An arginine in a loop of the target sat at the centre of this site, surrounded by side chains from both antibody chains. The target was a DUF4158 domain-containing protein from Bacillales, possibly just one domain of it, and the binder was an antibody Fv. All structures here were predicted, and every shift in binding came from a computer model's assessment of those interfaces, not from measurement.

Target sequence: MEQQWTKEELIEYFSLLQPERQLIEAKNFETRLGFAVLFKYFQHEARFPDRAEDVPLPVIEFLAKHLRVSTDHFNSPSFLYKHKMT

Starting antibody: VH: EVQLVESGGGLVQPGGSLRLSCAASGFDISDSDTHWVRQAPGKGLEWVARIFITFSDINYADSVKGRFTISADTSKNTAYLQMNSLRAEDTAVYYCARLDDDSGSIALAYWGQGTLVTVSS VL: DIQMTQSPSSLSASVGDRVTITCRASQDIDIALAWYQQKPGKAPKLLIYSASSLQSGVPSRFSGSGSGTDFTLTISSLQPEDFATYYCQQRDKDPWTFGQGTKVEIK

Predicted complex (target, then binder):
Amino acid sequence: MEQQWTKEELIEYFSLLQPERQLIEAKNFETRLGFAVLFKYFQHEARFPDRAEDVPLPVIEFLAKHLRVSTDHFNSPSFLYKHKMT
Amino acid sequence: EVQLVESGGGLVQPGGSLRLSCAASGFDISDSDTHWVRQAPGKGLEWVARIFITFSDINYADSVKGRFTISADTSKNTAYLQMNSLRAEDTAVYYCARLDDDSGSIALAYWGQGTLVTVSS
Amino acid sequence: DIQMTQSPSSLSASVGDRVTITCRASQDIDIALAWYQQKPGKAPKLLIYSASSLQSGVPSRFSGSGSGTDFTLTISSLQPEDFATYYCQQRDKDPWTFGQGTKVEIK
């Protein structure tokens, strides 16, 4: 995945649609960001990231703003959730 | 310095309309949420509405749905609350507030000083 | 909607007292809870976010604890400037909702 994104590109490719947002908000508060990041990464790349570092920080920050959560939530819980999805 | 200034409060008759403004400075309103929170005289805080204009993300409390409309004008760095079909129970001080996304607090860290709306015959 | 219930509704205390205020959510909100202080005629002031994190500029005598449904705000040694009304607020799900408030008064 590209590491650099303009604000306009983030809005175009990584904005959460209302049905997607409802799905993500059903997750526990601390796991929402991890799920959203994996969900949107998969939509864009048609694969999950191998490591957390494969996800560009701007994408993580953009989704955290949309969900009103701290970027700190994209750590161990996100990785465990990835295993459950496979 | 982050600052929020409400204006547009006043006395209005039941069934009337009023538009509140929340002028922002020291940040861009497109970068975070703007919220309206009200407090009736001698009562507690009640969340009213929010807007995150960048995502077209708008929500309302059930008590105001269909009567109040939140909006924003990014060129003026100002949010608005259009209040229609006003009732006596809408009498309150109306605050605008903003999330602090720079510190990671993700809570209503910045508040204006409020504007009073009185709905009375 | 998630209902937030504070206890007590009011209390009287002396300078130097340890004060404890509780907040209960009607459903699990994880750590998505904030505490605010409000003095008469003033806007609310954020004290605690994410249940236990102290907002910048807030004195260390304020602390928050809890997760899930039960939360506590503690003032370890009450000061004259701490006589105010305190609100909890959940931000887990829309609509965001406040507790009814706890008034802390001079004994």

Numbering runs sequentially along each chain, with no antibody scheme. Binder residues are labelled heavy or light, and all others belong to the target.

That arginine was Arg68. It formed salt bridges with heavy Asp33 and Asp57 and lay against heavy Arg50, Leu99 and Ile106 and light Trp96. The heavy chain also reached Lys7, Ile11, Arg21, Phe62, Lys65 and His66, while the light chain covered Phe29, Glu30 and Arg32. Each mutant was built on and compared with the reference, meaning the best design up to that point.

## Mutant 1: heavy 54 and 102

Heavy Thr54→Leu/Asp102→Tyr ranked better than the starting design. In CDR-H2, the threonine had rested against Ile11, and the longer, greasier leucine reached Lys7 as well. In CDR-H3, the aspartate had made no lasting contact, whereas the tyrosine lay against Glu61, Lys65 and Thr71, hydrogen-bonded to Glu61 and made a backbone-to-backbone hydrogen bond with Thr71.

The added surface probably outweighed the loss of heavy Asp101's salt bridge to Lys65 and light Ile31's contact with Phe29. Neither change could be credited alone, and both were carried forward.

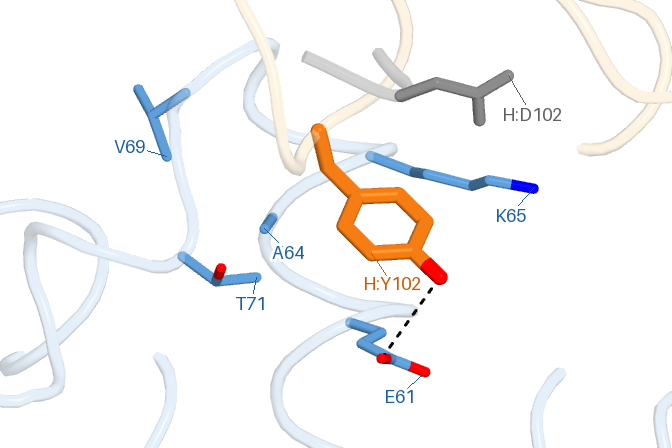
Heavy Asp102→Tyr near target Glu61, Lys65 and Thr71, with the old binder overlaid on the new pose, the old side chain gray, the new one orange and target residues blue. In every panel, a dashed line is a polar contact in that particular model; only those that persist from model to model count as bonds in the text.

## Mutant 2: light 50

With light Ser50→Asp, predicted affinity was higher. The CDR-L2 serine had no regular partner, but the aspartate hydrogen-bonded to His73, plausibly because a carboxylate is a good acceptor for an imidazole NH. Elsewhere, heavy Asp31 gained a backbone hydrogen bond to Lys65, and heavy Tyr102 slipped off that lysine. This became the reference.

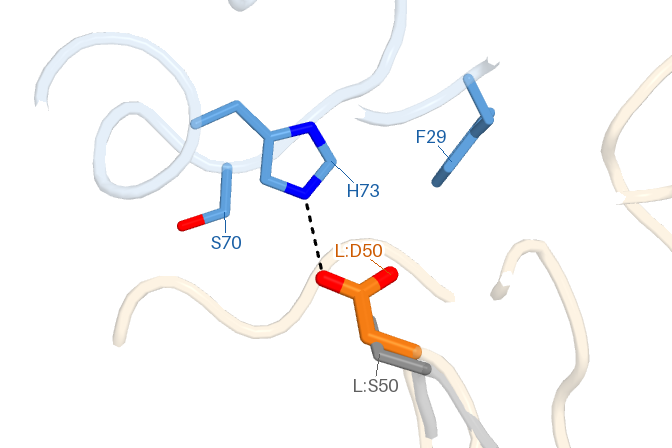
Light Ser50→Asp with target Phe29, Ser70 and His73.

## Mutant 3: heavy 52

Heavy Phe52→His scored level with the reference. The phenylalanine had leaned on Lys65, while the smaller, more polar ring only grazed Lys65 and Arg68, and heavy Leu54 made contact with Lys7. Close packing at heavy 52 therefore seemed to matter little, or to be easily compensated. The phenylalanine stayed.

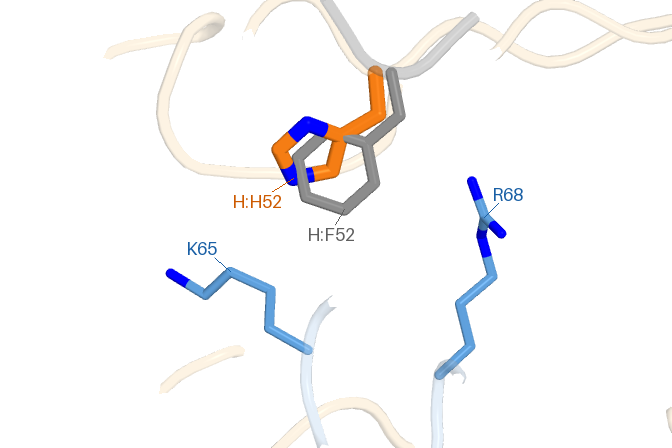
Heavy Phe52→His beside target Lys65 and Arg68.

## Mutant 4: heavy 55 and 99

The modelled interface deteriorated with heavy Phe55→Tyr/Leu99→Ala. The tyrosine preserved the original ring's contacts with Phe62, Lys65 and His66 and added a hydrogen bond to the Phe62 backbone. The alanine was too short to reach Arg68 as the leucine had. Either burying a hydroxyl or leaving a gap beneath CDR-H3 could have been the cost, and neither change was kept.

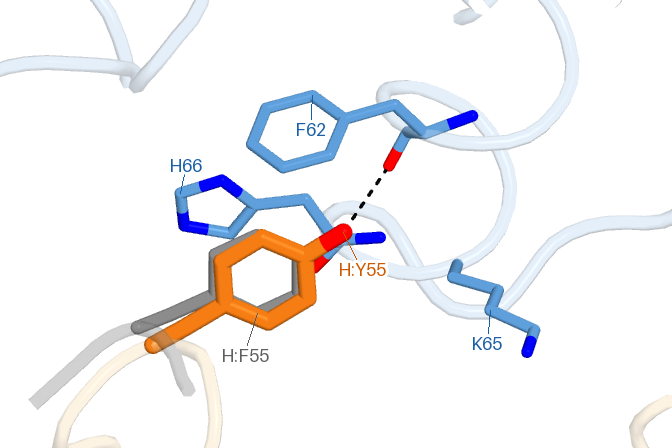
Heavy Phe55→Tyr against target Phe62, Lys65 and His66.

## Mutant 5: heavy 57 and light 91

Heavy Asp57→Lys with light Arg91→Gly ranked worse. The charge reversal replaced salt bridges to Arg21 and Arg68 with a positive group close to Arg21. The glycine gave up the arginine's hydrogen bond to the Arg68 backbone and merely brushed Phe29.

Heavy Asp33 also lost its hold on Arg68, and heavy Ile106 left Ser70. Light Asp94 picked up a salt bridge to Arg68, but that apparently could not make up for the disrupted network. The reference stood.

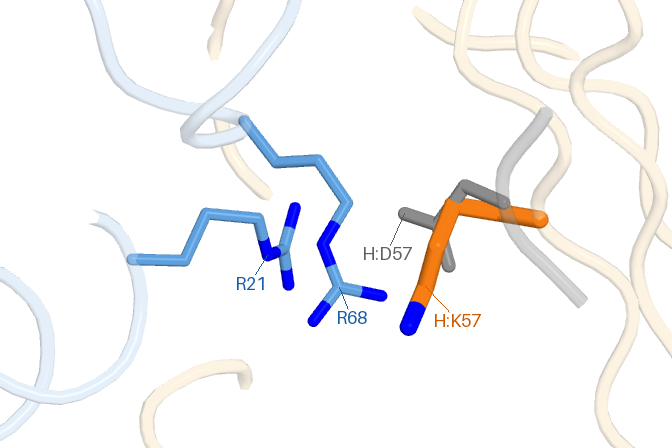
Heavy Asp57→Lys near target Arg21 and Arg68.

## Mutant 6: light 93

Computed binding went down with light Lys93→His. The CDR-L3 lysine had sat near the like charge of Arg32, and the histidine made no persistent contact. Removing a repulsion would ordinarily help, so the contacts did not explain this result. The lysine was retained.

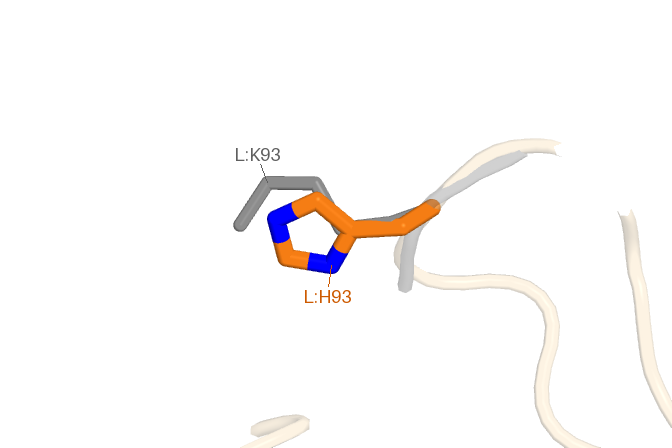
Light Lys93→His, with the old binder overlaid on the new pose and no target residue close enough to draw.

## Mutant 7: heavy 57 and 106, light 92

The modelled interface improved with heavy Asp57→Glu/Ile106→Pro plus light Asp92→Asn. The glutamate kept the salt bridges to Arg21 and Arg68 and, being longer, also hydrogen-bonded to His66. The proline covered Arg68, Val69 and Ser70 just as the isoleucine had, and may have stiffened CDR-H3. The asparagine traded a salt bridge to Arg32 for a neutral hydrogen bond while keeping the backbone hydrogen bond.

Heavy Arg50 was also no longer close to Arg21, nor light Lys93 to Arg32, which may have eased repulsion. The individual contributions could not be separated, and all three changes entered the reference.

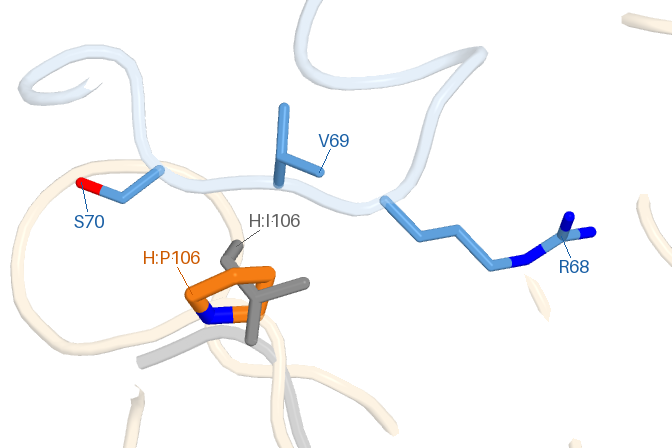
Heavy Ile106→Pro against target Arg68, Val69 and Ser70.

## Mutant 8: heavy 55 and light 29

Heavy Phe55→Asn with light Ile29→Ser scored far below the reference. The asparagine touched and hydrogen-bonded to His66 but abandoned Phe62 and Lys65, and heavy Glu57 lost its own bond to His66. In CDR-L1, the serine lost the isoleucine's marginal contact with target Phe29, while light Asp30 let go of the Glu30 backbone.

New contacts from heavy Phe52 to His66 and light Ile31 to Phe29 did not rescue it. Lost aromatic packing, a loosened CDR-L1 or both could have been responsible, and the pair was dropped.

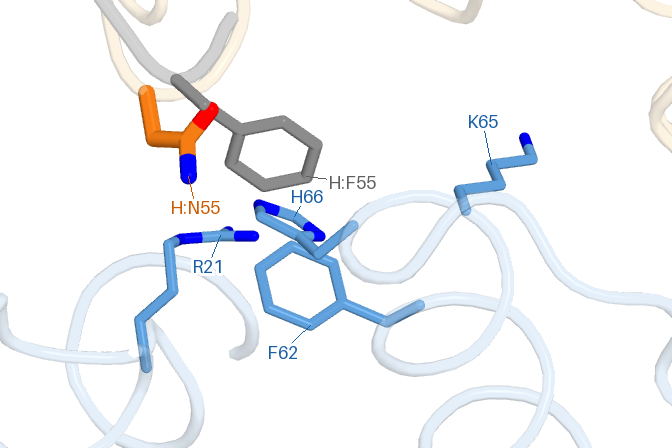
Heavy Phe55→Asn with target Arg21, Phe62, Lys65 and His66.

## Mutant 9: light 29

Predicted affinity was lower for light Ile29→Phe. Both side chains only skimmed target Phe29, so the ring bought no extra packing, and heavy Arg50 moved back near Arg21. This CDR-L1 position usually points inward to support the loop, so a role in loop shape could account for both the serine and the phenylalanine faring poorly. The isoleucine stayed.

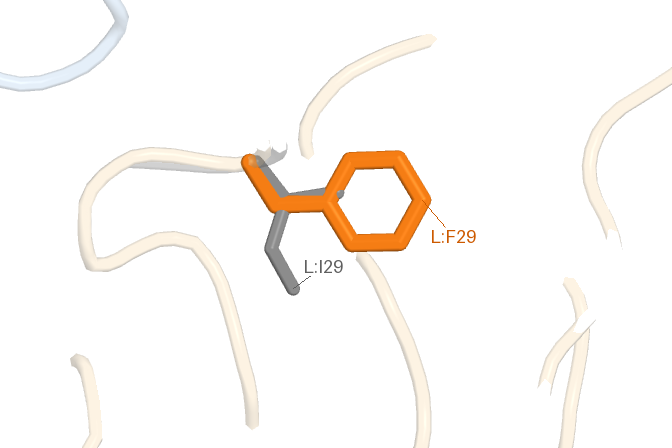
Light Ile29→Phe, with no target residue near enough to be shown.

## Mutant 10: heavy 31

Heavy Asp31→His ranked far worse. The CDR-H1 aspartate had formed a salt bridge with Lys7 and a backbone hydrogen bond with Lys65. The mutant could not be placed reliably on the target, leaving no new contacts to interpret. As a lone change, it suggested that a small acid between these lysines was an important anchor, and the aspartate was kept.

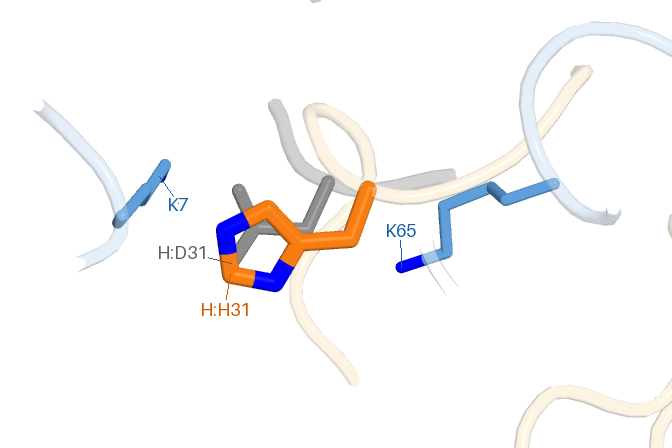
Heavy Asp31→His overlaid on the earlier design's pose, near target Lys7 and Lys65.

## Mutant 11: heavy 101 and light 31

For heavy Asp101→Glu with light Ile31→Leu, computed binding went down. The aspartate had been only just in reach of Lys65, and the longer glutamate found no stable partner. The isoleucine had sat against Glu30, whereas the leucine made only glancing contact with Phe29 and Glu30. Heavy Pro106 also lost Ser70. Both changes preserved chemical character, so poorer fit was the likely problem, and neither was adopted.

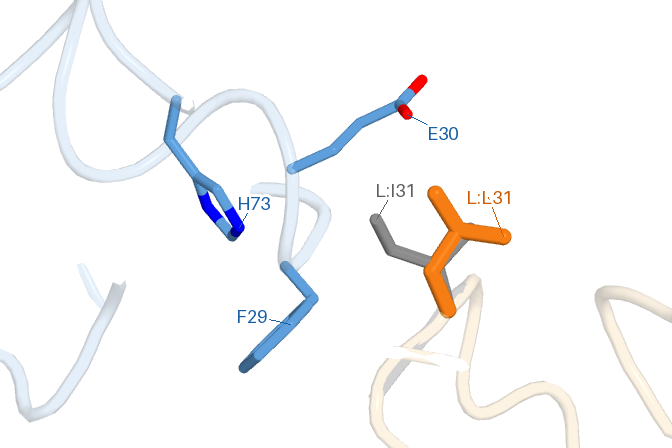
Light Ile31→Leu near target Phe29, Glu30 and His73.

## Mutant 12: heavy 33 and 57

Predicted affinity was far lower with heavy Asp33→Arg/Glu57→Leu. Both original acids had paired with Arg68, and the glutamate had also engaged Arg21 and His66. No dependable binding arrangement emerged for the mutant. Stripping these acids while adding an arginine probably left a cluster of uncompensated positive charge, and the reference was unchanged.

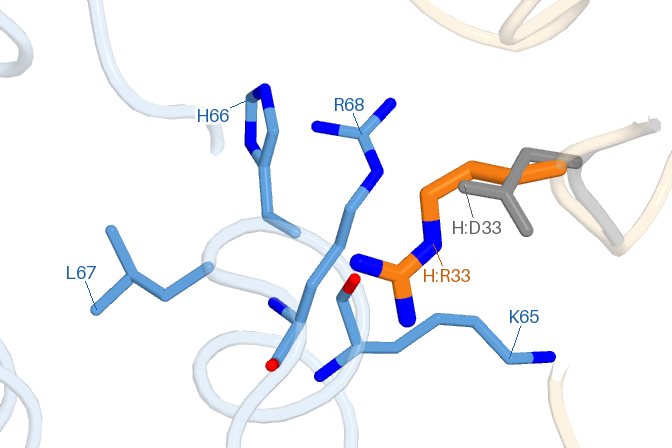
Heavy Asp33→Arg overlaid on the earlier design's pose, with target Lys65, His66, Leu67 and Arg68.

## Mutant 13: light 50

Light Asp50→Ile scored far below the reference. Isoleucine could not supply the aspartate's hydrogen bond to His73, and the model was left unsure how the antibody docked. Serine had been tolerated here without that bond, so a branched hydrophobic group in a polar spot probably carried its own penalty. The aspartate remained.

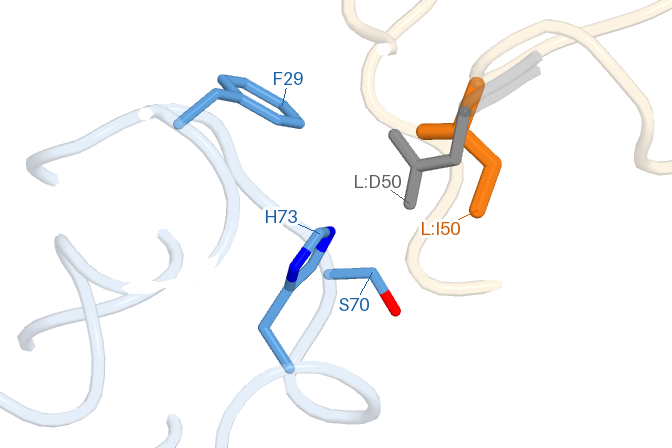
Light Asp50→Ile with target Phe29, Ser70 and His73.

## Mutant 14: heavy 33, 54 and 101

Heavy Asp33→Ala/Leu54→Arg/Asp101→Thr ranked far worse. The changes removed a salt bridge to Arg68, put a charge where leucine had met Ile11, and took away an acid on the fringe of Lys65. The predicted complex was too uncertain to read. All three made the binder more positive opposite a basic surface, a plausible shared cause, and none was carried forward.

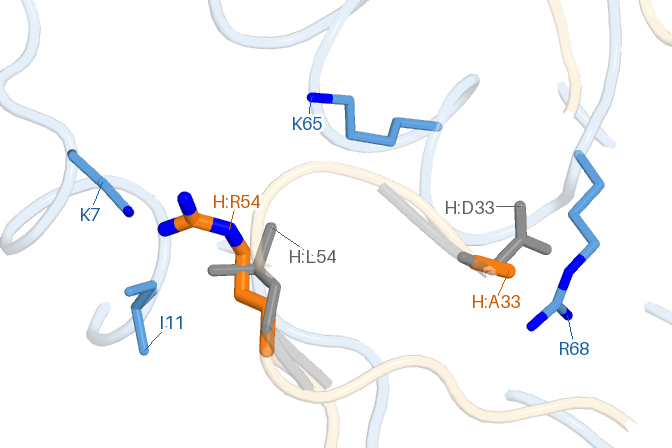
Heavy Leu54→Arg/Asp33→Ala overlaid on the earlier design's pose, near target Lys7, Ile11, Lys65 and Arg68.

## Mutant 15: heavy 50 and 55, light 30

With heavy Arg50→Lys/Phe55→Trp and light Asp30→Ser, the modelled interface deteriorated. The lysine kept a positive charge near Arg68 but lost the arginine's packing against it. The tryptophan still covered Phe62, Lys65 and His66 and hydrogen-bonded to His66, while heavy Glu57 lost that bond.

The serine replaced a repulsion with a hydrogen bond to Glu30, but surrendered the aspartate's packing against Phe29 and its bonds to the Phe29 and Glu30 backbone. Light Ile31 regained Phe29. The losses seemingly outweighed the gains, and the set was discarded.

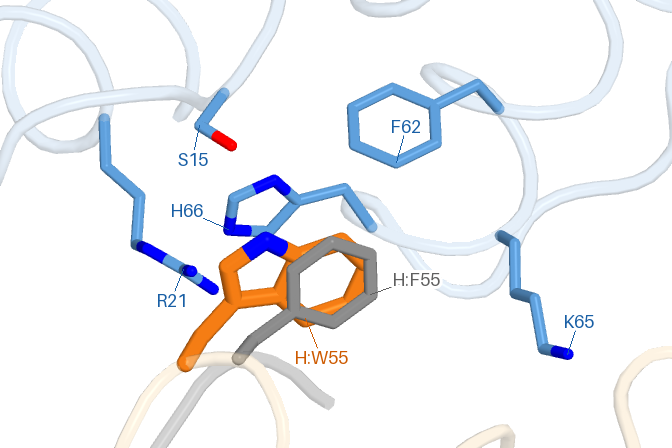
Heavy Phe55→Trp with target Arg21, Phe62, Lys65 and His66.

## Mutant 16: light 31, 91 and 92

Computed binding fell sharply with light Ile31→Gln/Arg91→Glu/Asn92→Phe. The glutamine lost the isoleucine's firm contact with Glu30, and the glutamate lost the hydrogen bond to the Arg68 backbone, whose carbonyl needs a donor. The phenylalanine lay against Phe29 and kept the backbone bond to Arg32, but could not make the side-chain one.

Light Asp30 also released the Glu30 backbone, and heavy Arg50 approached Arg21. The new aromatic contact apparently did not repay the lost hydrogen bonds, so the reference stood.

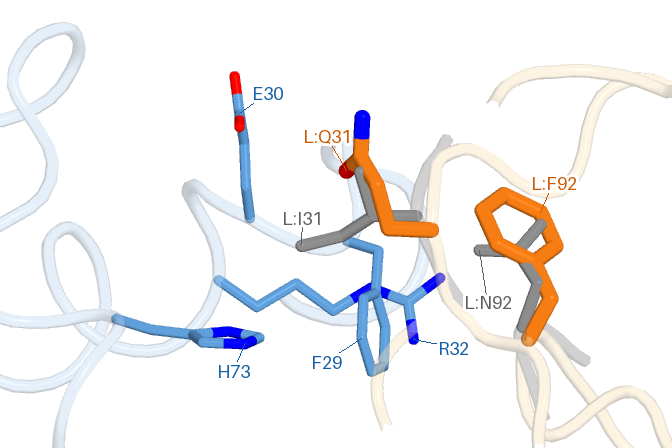
Light Asn92→Phe/Ile31→Gln with target Phe29, Glu30, Arg32 and His73.

## Mutant 17: heavy 99

Heavy Leu99→Ile ranked about the same as the reference. The isoleucine did not maintain the leucine's contact with Arg68, and heavy Arg50 sat near Arg21 again. That packing thus looked dispensable, and its loss alone was unlikely to explain mutant 4. The leucine stayed.

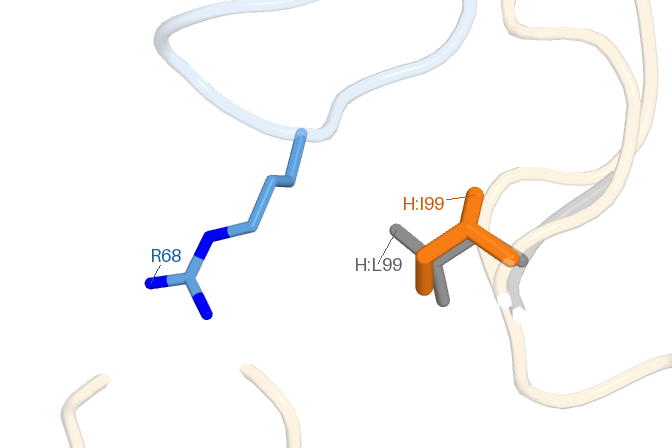
Heavy Leu99→Ile beside target Arg68.

## The resulting design

The best design was mutant 7, carrying heavy Thr54→Leu/Asp57→Glu/Asp102→Tyr/Ile106→Pro and light Ser50→Asp/Asp92→Asn. It ranked far better than the start, with a moderately confident predicted interface. Of heavy Tyr102's early contacts, only the packing against Lys65 appeared in this complex.

Final antibody: VH: EVQLVESGGGLVQPGGSLRLSCAASGFDISDSDTHWVRQAPGKGLEWVARIFILFSEINYADSVKGRFTISADTSKNTAYLQMNSLRAEDTAVYYCARLDDYSGSPALAYWGQGTLVTVSS VL: DIQMTQSPSSLSASVGDRVTITCRASQDIDIALAWYQQKPGKAPKLLIYDASSLQSGVPSRFSGSGSGTDFTLTISSLQPEDFATYYCQQRNKDPWTFGQGTKVEIK

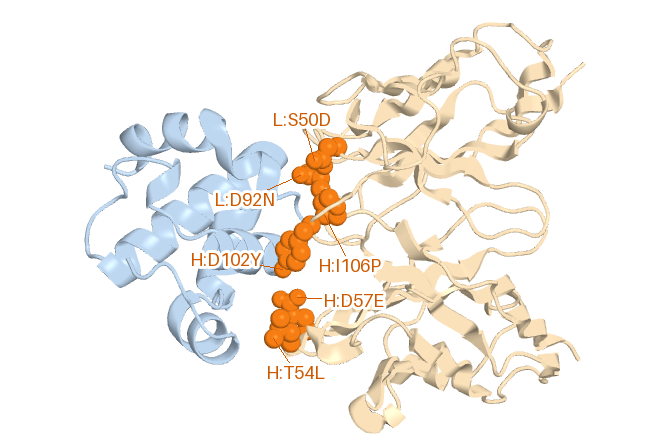
The whole final complex, with the target pale blue, the binder pale orange and side chains that differ from the start as orange spheres.

## What the target wanted

The predictions favored acids facing the target's basic residues: heavy Asp31 at Lys7, heavy Asp33 at Arg68, and heavy Glu57 spanning Arg21 and Arg68. They also favored light Asp50 as an acceptor for His73. Single changes directly supported heavy 31 and light 50, while the evidence for heavy 33 and 57 came from combinations.

Around those anchors, the preferred design had heavy Leu54 on Ile11, heavy Phe55 across Phe62, Lys65 and His66, heavy Tyr102 on Lys65, and heavy Pro106 along Arg68 to Ser70. The light chain supplied a donor for the Arg68 backbone at 91, a polar partner for Arg32 at 92, and Asp30 and Ile31 against the Phe29–Glu30 stretch. Heavy 52 and 99 tolerated the similar-sized replacements tried.

The predictions argued against removing the anchoring acids, adding positive charge opposite the basic patch, placing isoleucine at light 50, or altering light Ile29. They also gave no support to swapping residues just to relieve a nearby like charge, or to trading established packing for an extra hydrogen bond.